Designing a minibinder for an S1 motif domain-containing protein

The target, an S1 motif domain-containing protein from Actinomycetes (possibly a single domain): MSTWDEFVAGHAVGDVVTARVEKVVPFGALLTVDAGFPGLLPGAGALEVGTHVPVRIAEFDADAQRMRFATA

The starting binder: SLKERVLRYLIRKYGNSDSEHHRETVRNYLNAPPSRRALPVHYDPDEGRVYAFLRVEVPGGPPRSLFRDFPVEALN

Modelled complex:
């Protein structure tokens, strides 16, 4: 398991990563990357909890150790 | 309304945050016209949690956002 600093050092906005669907809310899906850090994929309503999907990193929120994703 | 309560909470918590990203995102949201900002909110009563996605379009740059989830009691 990597630290947030190690994860961010290895990634950039625009990178495609695989993330697991943790929860679906009306405005998107909550996902977790393999390193354990969460993010939101806005607008994703058809995903199944527990599945892994490719997503693109759109924004880092370093102070909360989370991300906003976009479709890959 | 729940959205109004959530907005006040986010301003209180993140408007003077140590994080420049948080402060600037809240400021940009408040200064933006309604057509360039949104705050979708979802309350999950089984979890007792609120999910909030504050977003704003910034002229000349990428959109900015704050995504947070918290116990509904935090709005008190």

All structures and binding effects here are model predictions, not experimental findings.

What happens when binder tyrosine 51 changes to glutamate and phenylalanine 67 to lysine? Both rings rest against the target's Phe27 and Leu30.

Prediction: The mutant is predicted to bind far worse, with no reliable placement. Charges probably suit this hydrophobic patch poorly. The starting binder remains the incumbent, the design each mutant builds on.

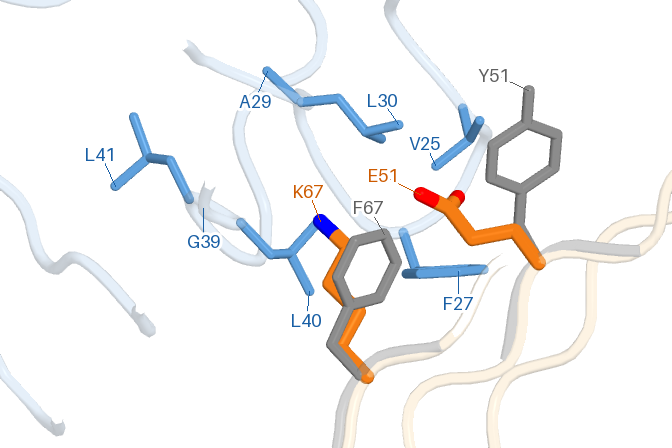
Phenylalanine 67 to lysine and tyrosine 51 to glutamate, overlaid on the earlier pose, with old side chains gray, new ones orange and target residues, including Phe27 and Leu30, blue. These views use one predicted model apiece and draw its polar contacts as dashes; the text counts only contacts that most of the models share.

What about aspartate 44 to tyrosine, glutamate 47 to lysine, serine 65 to threonine and phenylalanine 67 to tyrosine? On the target, the acids pair with Lys23, the serine hydrogen-bonds to Glu59 and Arg68, and the ring covers Phe27, Leu30 and Leu40.

Prediction: These changes are predicted to impair binding severely. No dependable structure emerges, though removing both partners of target Lys23 is a plausible cause.

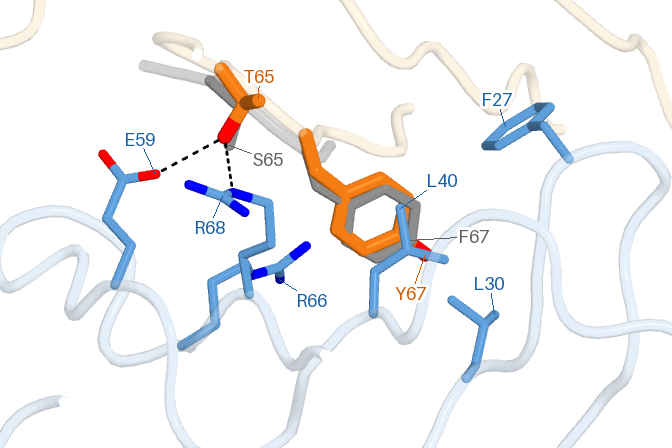
Phenylalanine 67 to tyrosine and serine 65 to threonine, near target Phe27 and Glu59.

How do proline 40 to tyrosine and phenylalanine 67 to leucine fare? Both original residues touch target Phe27.

Prediction: This mutant is predicted to bind better and becomes the incumbent. Binder Tyr40 still meets target Phe27, while binder Leu67 leaves it and adds packing against target Gly39 and Arg66. The new tyrosine may offer more surface, but neither change is tested alone.

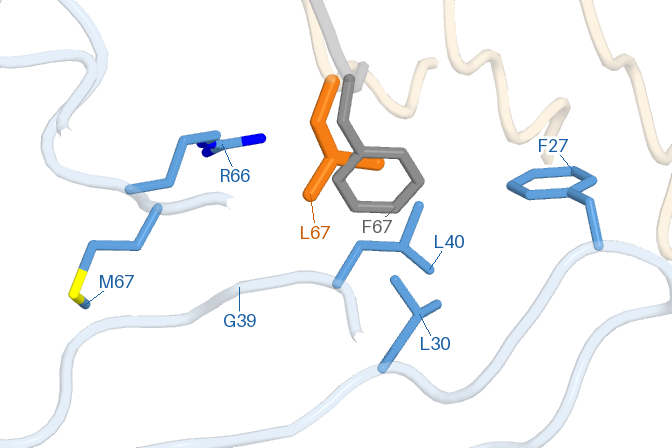
Phenylalanine 67 to leucine, among target Leu30, Gly39 and Leu40.

What follows from glutamate 47 to aspartate and leucine 66 to aspartate? The glutamate pairs with target Lys23, and the leucine grazes target Asp61.

Prediction: Binding is predicted to be much worse. The salt bridge survives, but binder Asp66 sits near target Asp61, which loses its hydrogen bond to binder His22. Repulsion between the acids is a likely reason.

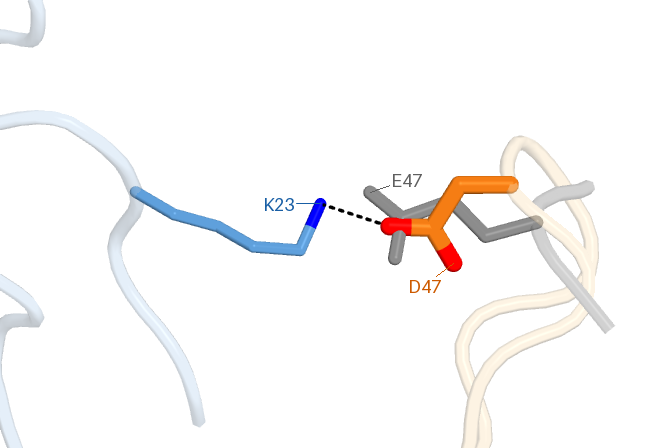
Glutamate 47 to aspartate, beside target Lys23.

What if histidine 21 changes to glutamine and leucine 67 back to phenylalanine? On the target, the histidine contacts Glu59 and Asp61, and the leucine Leu30, Gly39, Leu40 and Arg66.

Prediction: Predicted binding is essentially unchanged, so the incumbent stays. Binder Gln21 hydrogen-bonds to the backbone of target Phe60 instead, and binder Phe67 and Tyr51 regain target Phe27. Gains and losses may cancel.

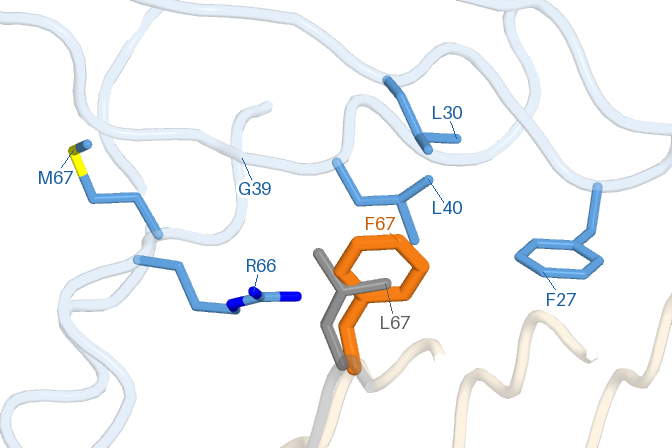
Leucine 67 to phenylalanine, facing target Phe27, Leu30 and Leu40.

How about histidine 22 to asparagine, tyrosine 51 to lysine, phenylalanine 53 to leucine and arginine 68 to histidine? The histidine and arginine engage target Asp61, while the rings span target Lys23, Phe27, Leu30, Leu40, Pro42 and Arg68.

Prediction: The mutant is predicted to bind far worse, and its position is uncertain. Losing both rings probably weakens packing, and target Lys23 may repel the new lysine.

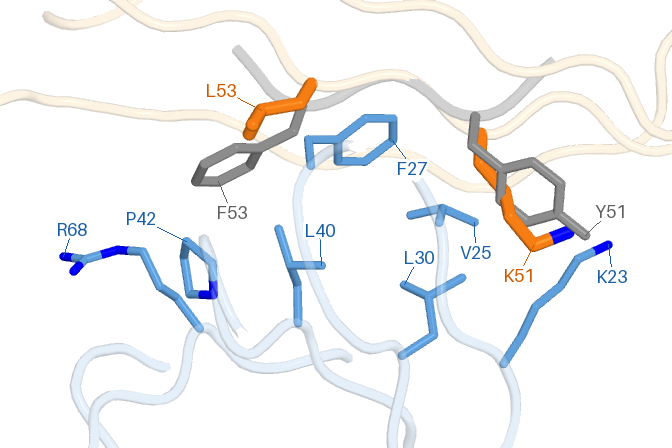
Tyrosine 51 to lysine and phenylalanine 53 to leucine, near target Lys23 and Phe27.

What do glutamate 20 to proline and arginine 55 to valine do? The glutamate has no lasting target contact, and the arginine lies near target Arg68.

Prediction: The pair is predicted to improve binding and is carried forward. Neither new residue steadily touches the target. Relief of repulsion between the arginines could explain the gain, although the proline may contribute.

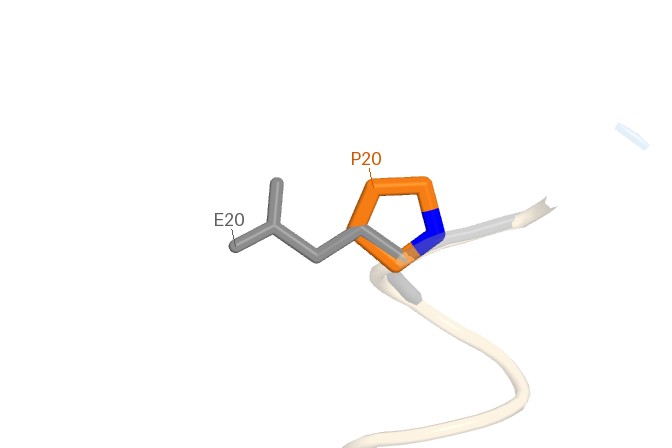
Glutamate 20 to proline, with no target residue close enough to show.

What comes of histidine 42 to serine with leucine 67 to phenylalanine? The histidine lies against target Val25 and Pro26, the leucine against the patch around target Leu40.

Prediction: This mutant is predicted to bind worse. Binder Ser42 touches target Pro26 and Phe27 but loses Val25, while binder Phe67 resumes its earlier packing. Since that phenylalanine already appeared in a neutral mutant, the small serine is the likelier cause.

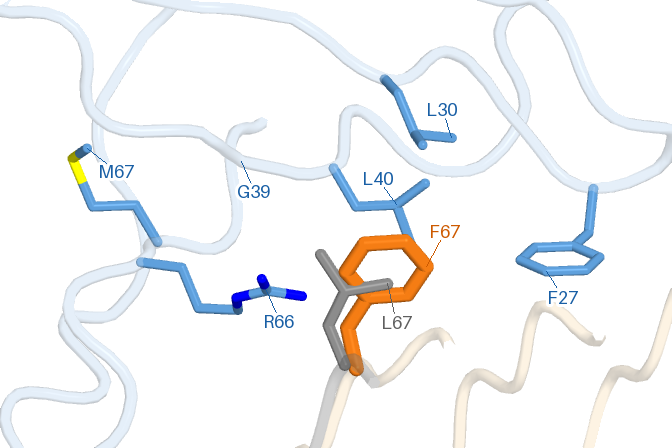
Leucine 67 to phenylalanine, beside target Phe27 and Leu40.

And histidine 42 to leucine with arginine 68 to methionine? The histidine covers target Val25 and Pro26, and in this incumbent the arginine merely neighbours target Arg66.

Prediction: Binding is predicted to stay about the same, and neither change is kept. Binder Leu42 reaches target Val25, Pro26 and Phe27, while the methionine makes little contact. A hydrophobic side chain can apparently stand in for this histidine.

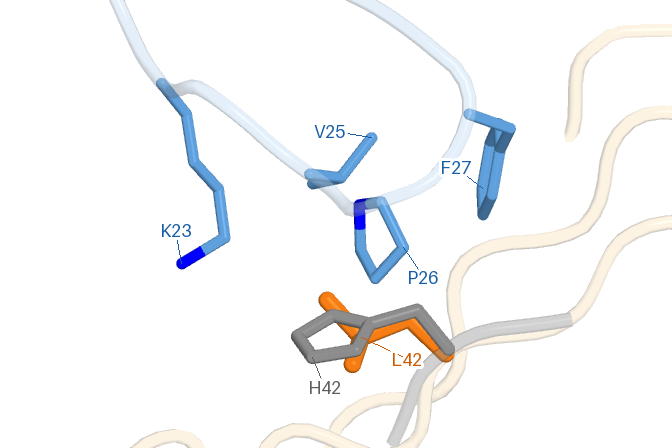
Histidine 42 to leucine, near target Val25, Pro26 and Phe27.

What is the effect of phenylalanine 53 to leucine and serine 65 to alanine? On the target, the ring touches Phe27, Leu40, Pro42 and Arg68, and the serine hydrogen-bonds to Glu59 and Arg68.

Prediction: Together they are predicted to impair binding greatly. The leucine falls short of target Pro42 and Arg68, and the alanine makes none of the serine's hydrogen bonds. Either loss could be responsible.

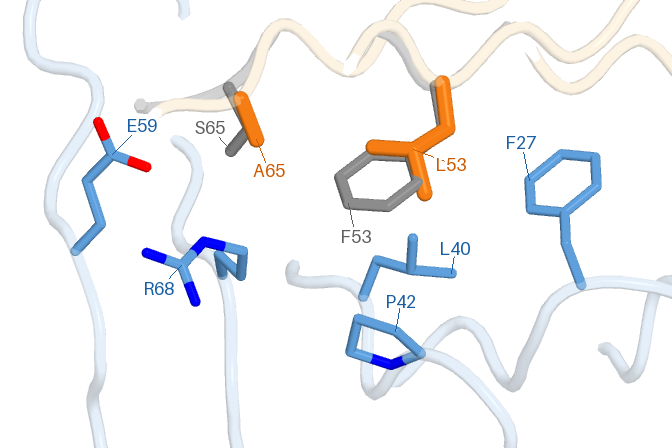
Phenylalanine 53 to leucine and serine 65 to alanine, near target Pro42, Glu59 and Arg68.

What about serine 19 to arginine, aspartate 44 to tyrosine, phenylalanine 53 to glutamine and serine 65 to arginine? Their present target partners include Asp63, Lys23, Leu40 and Glu59, respectively.

Prediction: The mutant is predicted to bind much worse. The binder shifts, and its Arg19 pairs with target Asp61, but each changed position loses the partner just named. The new salt bridge seems insufficient compensation.

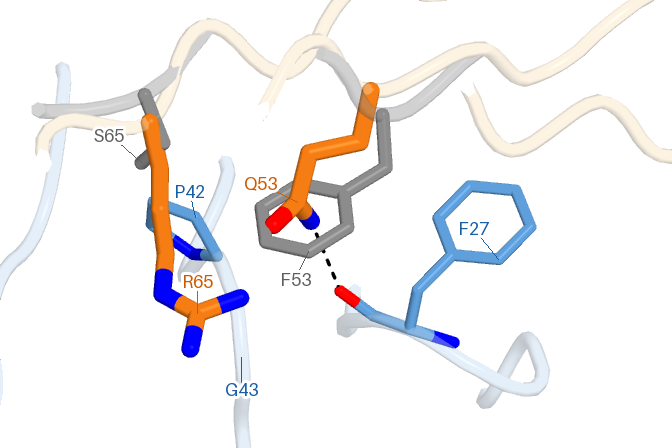
Phenylalanine 53 to glutamine and serine 65 to arginine, near target Phe27, Pro42 and Gly43, with the old binder overlaid on the new pose.

How do histidine 22 to alanine, asparagine 28 to arginine, alanine 38 to glutamate and leucine 67 to phenylalanine fare? The histidine contacts target Asp61 and Asp63, the leucine sits by target Leu30 and Leu40, and the others lack stable target contacts.

Prediction: This combination is predicted to bind better and becomes the incumbent. The backbones of binder His21 and Ala22 hydrogen-bond to target Asp63, and binder His42, Tyr51 and Phe67 all gain target Phe27. Binder Arg28 and Glu38 remain unengaged. A closer fit may explain the result, but no single change can be credited.

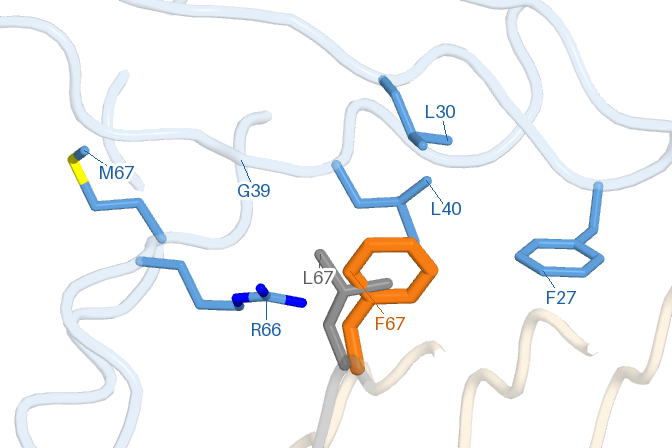
Leucine 67 to phenylalanine, among target Phe27, Leu30 and Arg66.

What follows from tyrosine 40 to lysine, phenylalanine 67 to aspartate, arginine 68 to glutamine and aspartate 69 to threonine? Both rings touch target Phe27, while the arginine pairs with target Asp61 and the aspartate with target Arg66.

Prediction: Far worse binding is predicted. Binder Asp67 pairs with target Arg66 but abandons Phe27 and Leu30, and both original salt bridges vanish. Lost packing and lost charge pairing probably add up.

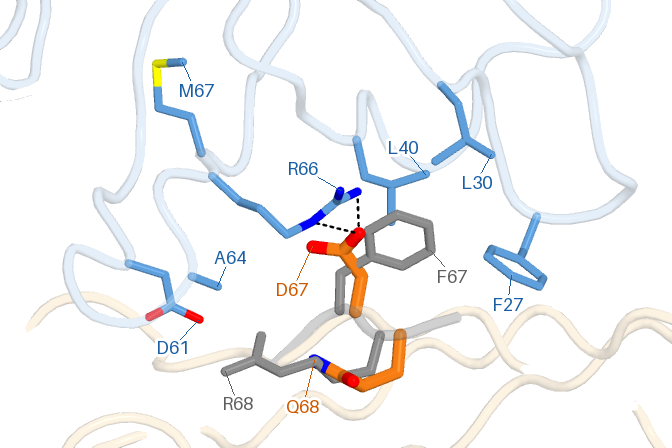
Phenylalanine 67 to aspartate and arginine 68 to glutamine, near target Phe27, Asp61 and Arg66.

What if histidine 42 changes to asparagine, tyrosine 51 to glutamine, phenylalanine 53 to tyrosine and serine 65 to asparagine? The rings surround target Phe27, and the serine links target Glu59 and Arg68.

Prediction: The set is predicted to impair binding sharply. Binder Gln51 retains only target Leu30, while binder Asn42, Tyr53 and Asn65 lose target Phe27, Arg68 and Glu59, respectively. Thinner hydrophobic coverage is a likely contributor.

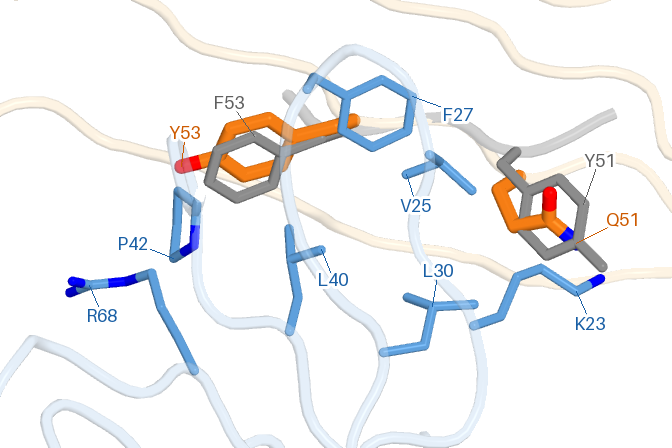
Phenylalanine 53 to tyrosine and tyrosine 51 to glutamine, around target Phe27 and Leu30.

How about serine 19 to aspartate, glutamate 47 to glutamine, phenylalanine 53 to isoleucine and phenylalanine 67 to tyrosine? On the target, the serine touches Asp63, the glutamate pairs with Lys23, and both rings meet Phe27 and Leu40.

Prediction: This mutant is predicted to bind far worse. Binder Asp19 faces the like charges of target Asp61 and Asp63, and the glutamine reduces a salt bridge to a hydrogen bond. The isoleucine misses target Pro42 and Arg68, and the tyrosine loses target Phe27. Each could contribute.

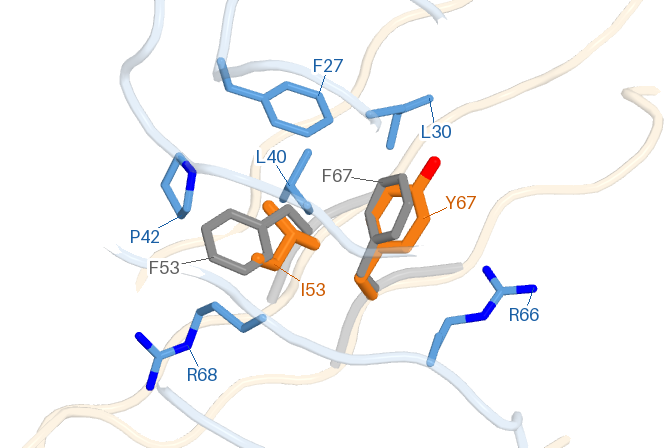
Phenylalanine 67 to tyrosine and phenylalanine 53 to isoleucine, near target Phe27, Leu40 and Pro42.

What comes of tyrosine 51 to aspartate, arginine 64 to glutamate, phenylalanine 67 to methionine and arginine 68 to alanine? The rings cover target Phe27 and Leu30, binder Arg64 brushes target Glu59, and binder Arg68 pairs with target Asp61.

Prediction: Binding is predicted to be much worse, with no trustworthy arrangement to inspect. New acids facing the hydrophobic patch and target Glu59 are plausible causes.

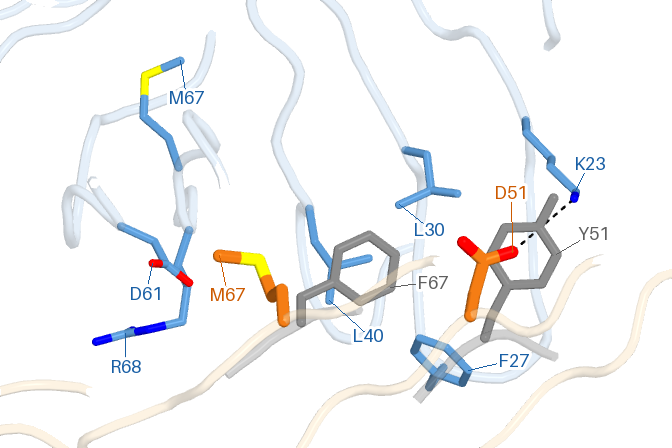
Phenylalanine 67 to methionine and tyrosine 51 to aspartate, near target Phe27 and Leu30.

What do aspartate 44 to threonine and arginine 68 to alanine do? These residues form salt bridges with target Lys23 and Asp61, respectively.

Prediction: The changes are predicted to impair binding severely. Both replacements make only glancing contact, so the lost salt bridges probably matter. The earlier neutral mutant with methionine at 68 points toward the aspartate, although the arginine had no bridge to lose then.

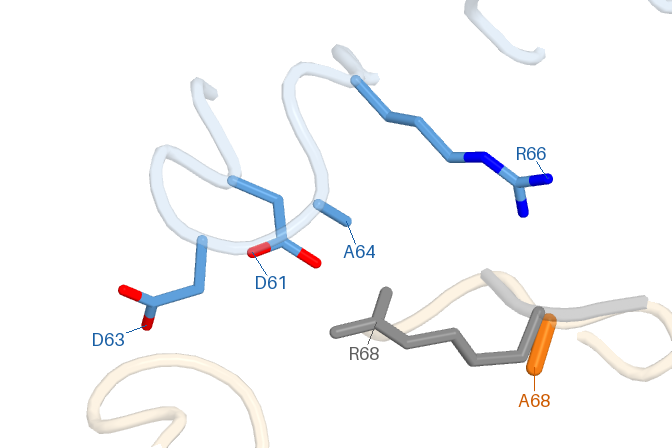
Arginine 68 to alanine, near target Asp61 and Arg66.

What happens with alanine 22 to lysine and glutamate 47 to phenylalanine? The alanine's backbone hydrogen-bonds to target Asp63, and the glutamate pairs with target Lys23.

Prediction: The mutant is predicted to bind far worse. The lysine touches target Asp63 without that bond, the phenylalanine finds no steady partner, and binder His21 loses its packing against target Glu59 and Asp61. Disturbing both polar regions probably accounts for the decline.

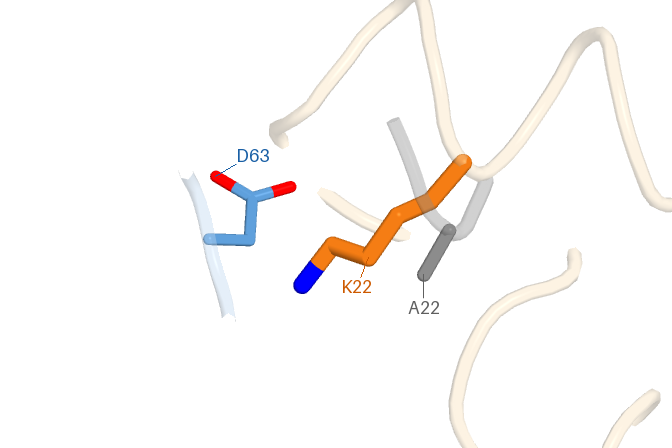
Alanine 22 to lysine, beside target Asp63.

The best design is the last incumbent, predicted to bind far better than the start. It carries glutamate 20 to proline, histidine 22 to alanine, asparagine 28 to arginine, alanine 38 to glutamate, proline 40 to tyrosine and arginine 55 to valine, with Phe67 restored.

Its sequence: SLKERVLRYLIRKYGNSDSPHARETVRRYLNAPPSRRELYVHYDPDEGRVYAFLVVEVPGGPPRSLFRDFPVEALN

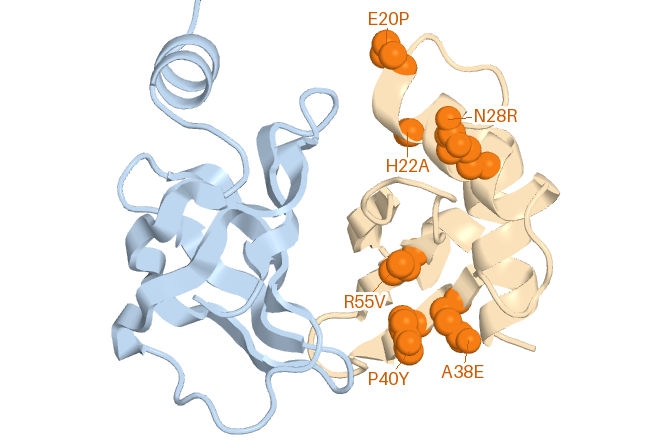
The final complex, with the target pale blue, the binder pale orange and side chains that differ from the start as orange spheres.

The predictions favor broad hydrophobic coverage of the target's Val25, Phe27, Leu30, Leu40 and Pro42, supplied by binder Tyr40, His42, Tyr51, Phe53 and Phe67. Leucine appears tolerable at 42 and 67, whereas every mutant replacing Tyr51 or Phe53 is predicted to bind far worse, always alongside other changes.

Around that patch, they favor binder acids at 44 and 47 for target Lys23, serine at 65 for target Glu59 and Arg68, and a backbone at 21 and 22 that reaches target Asp63, here with a small alanine at 22. Binder Arg68 and Asp69 add salt bridges to target Asp61 and Arg66. The predictions argue against charges at binder positions 51 and 67, acids at 19 or 66 near target Asp61, and possibly a positive charge at 55 beside target Arg68.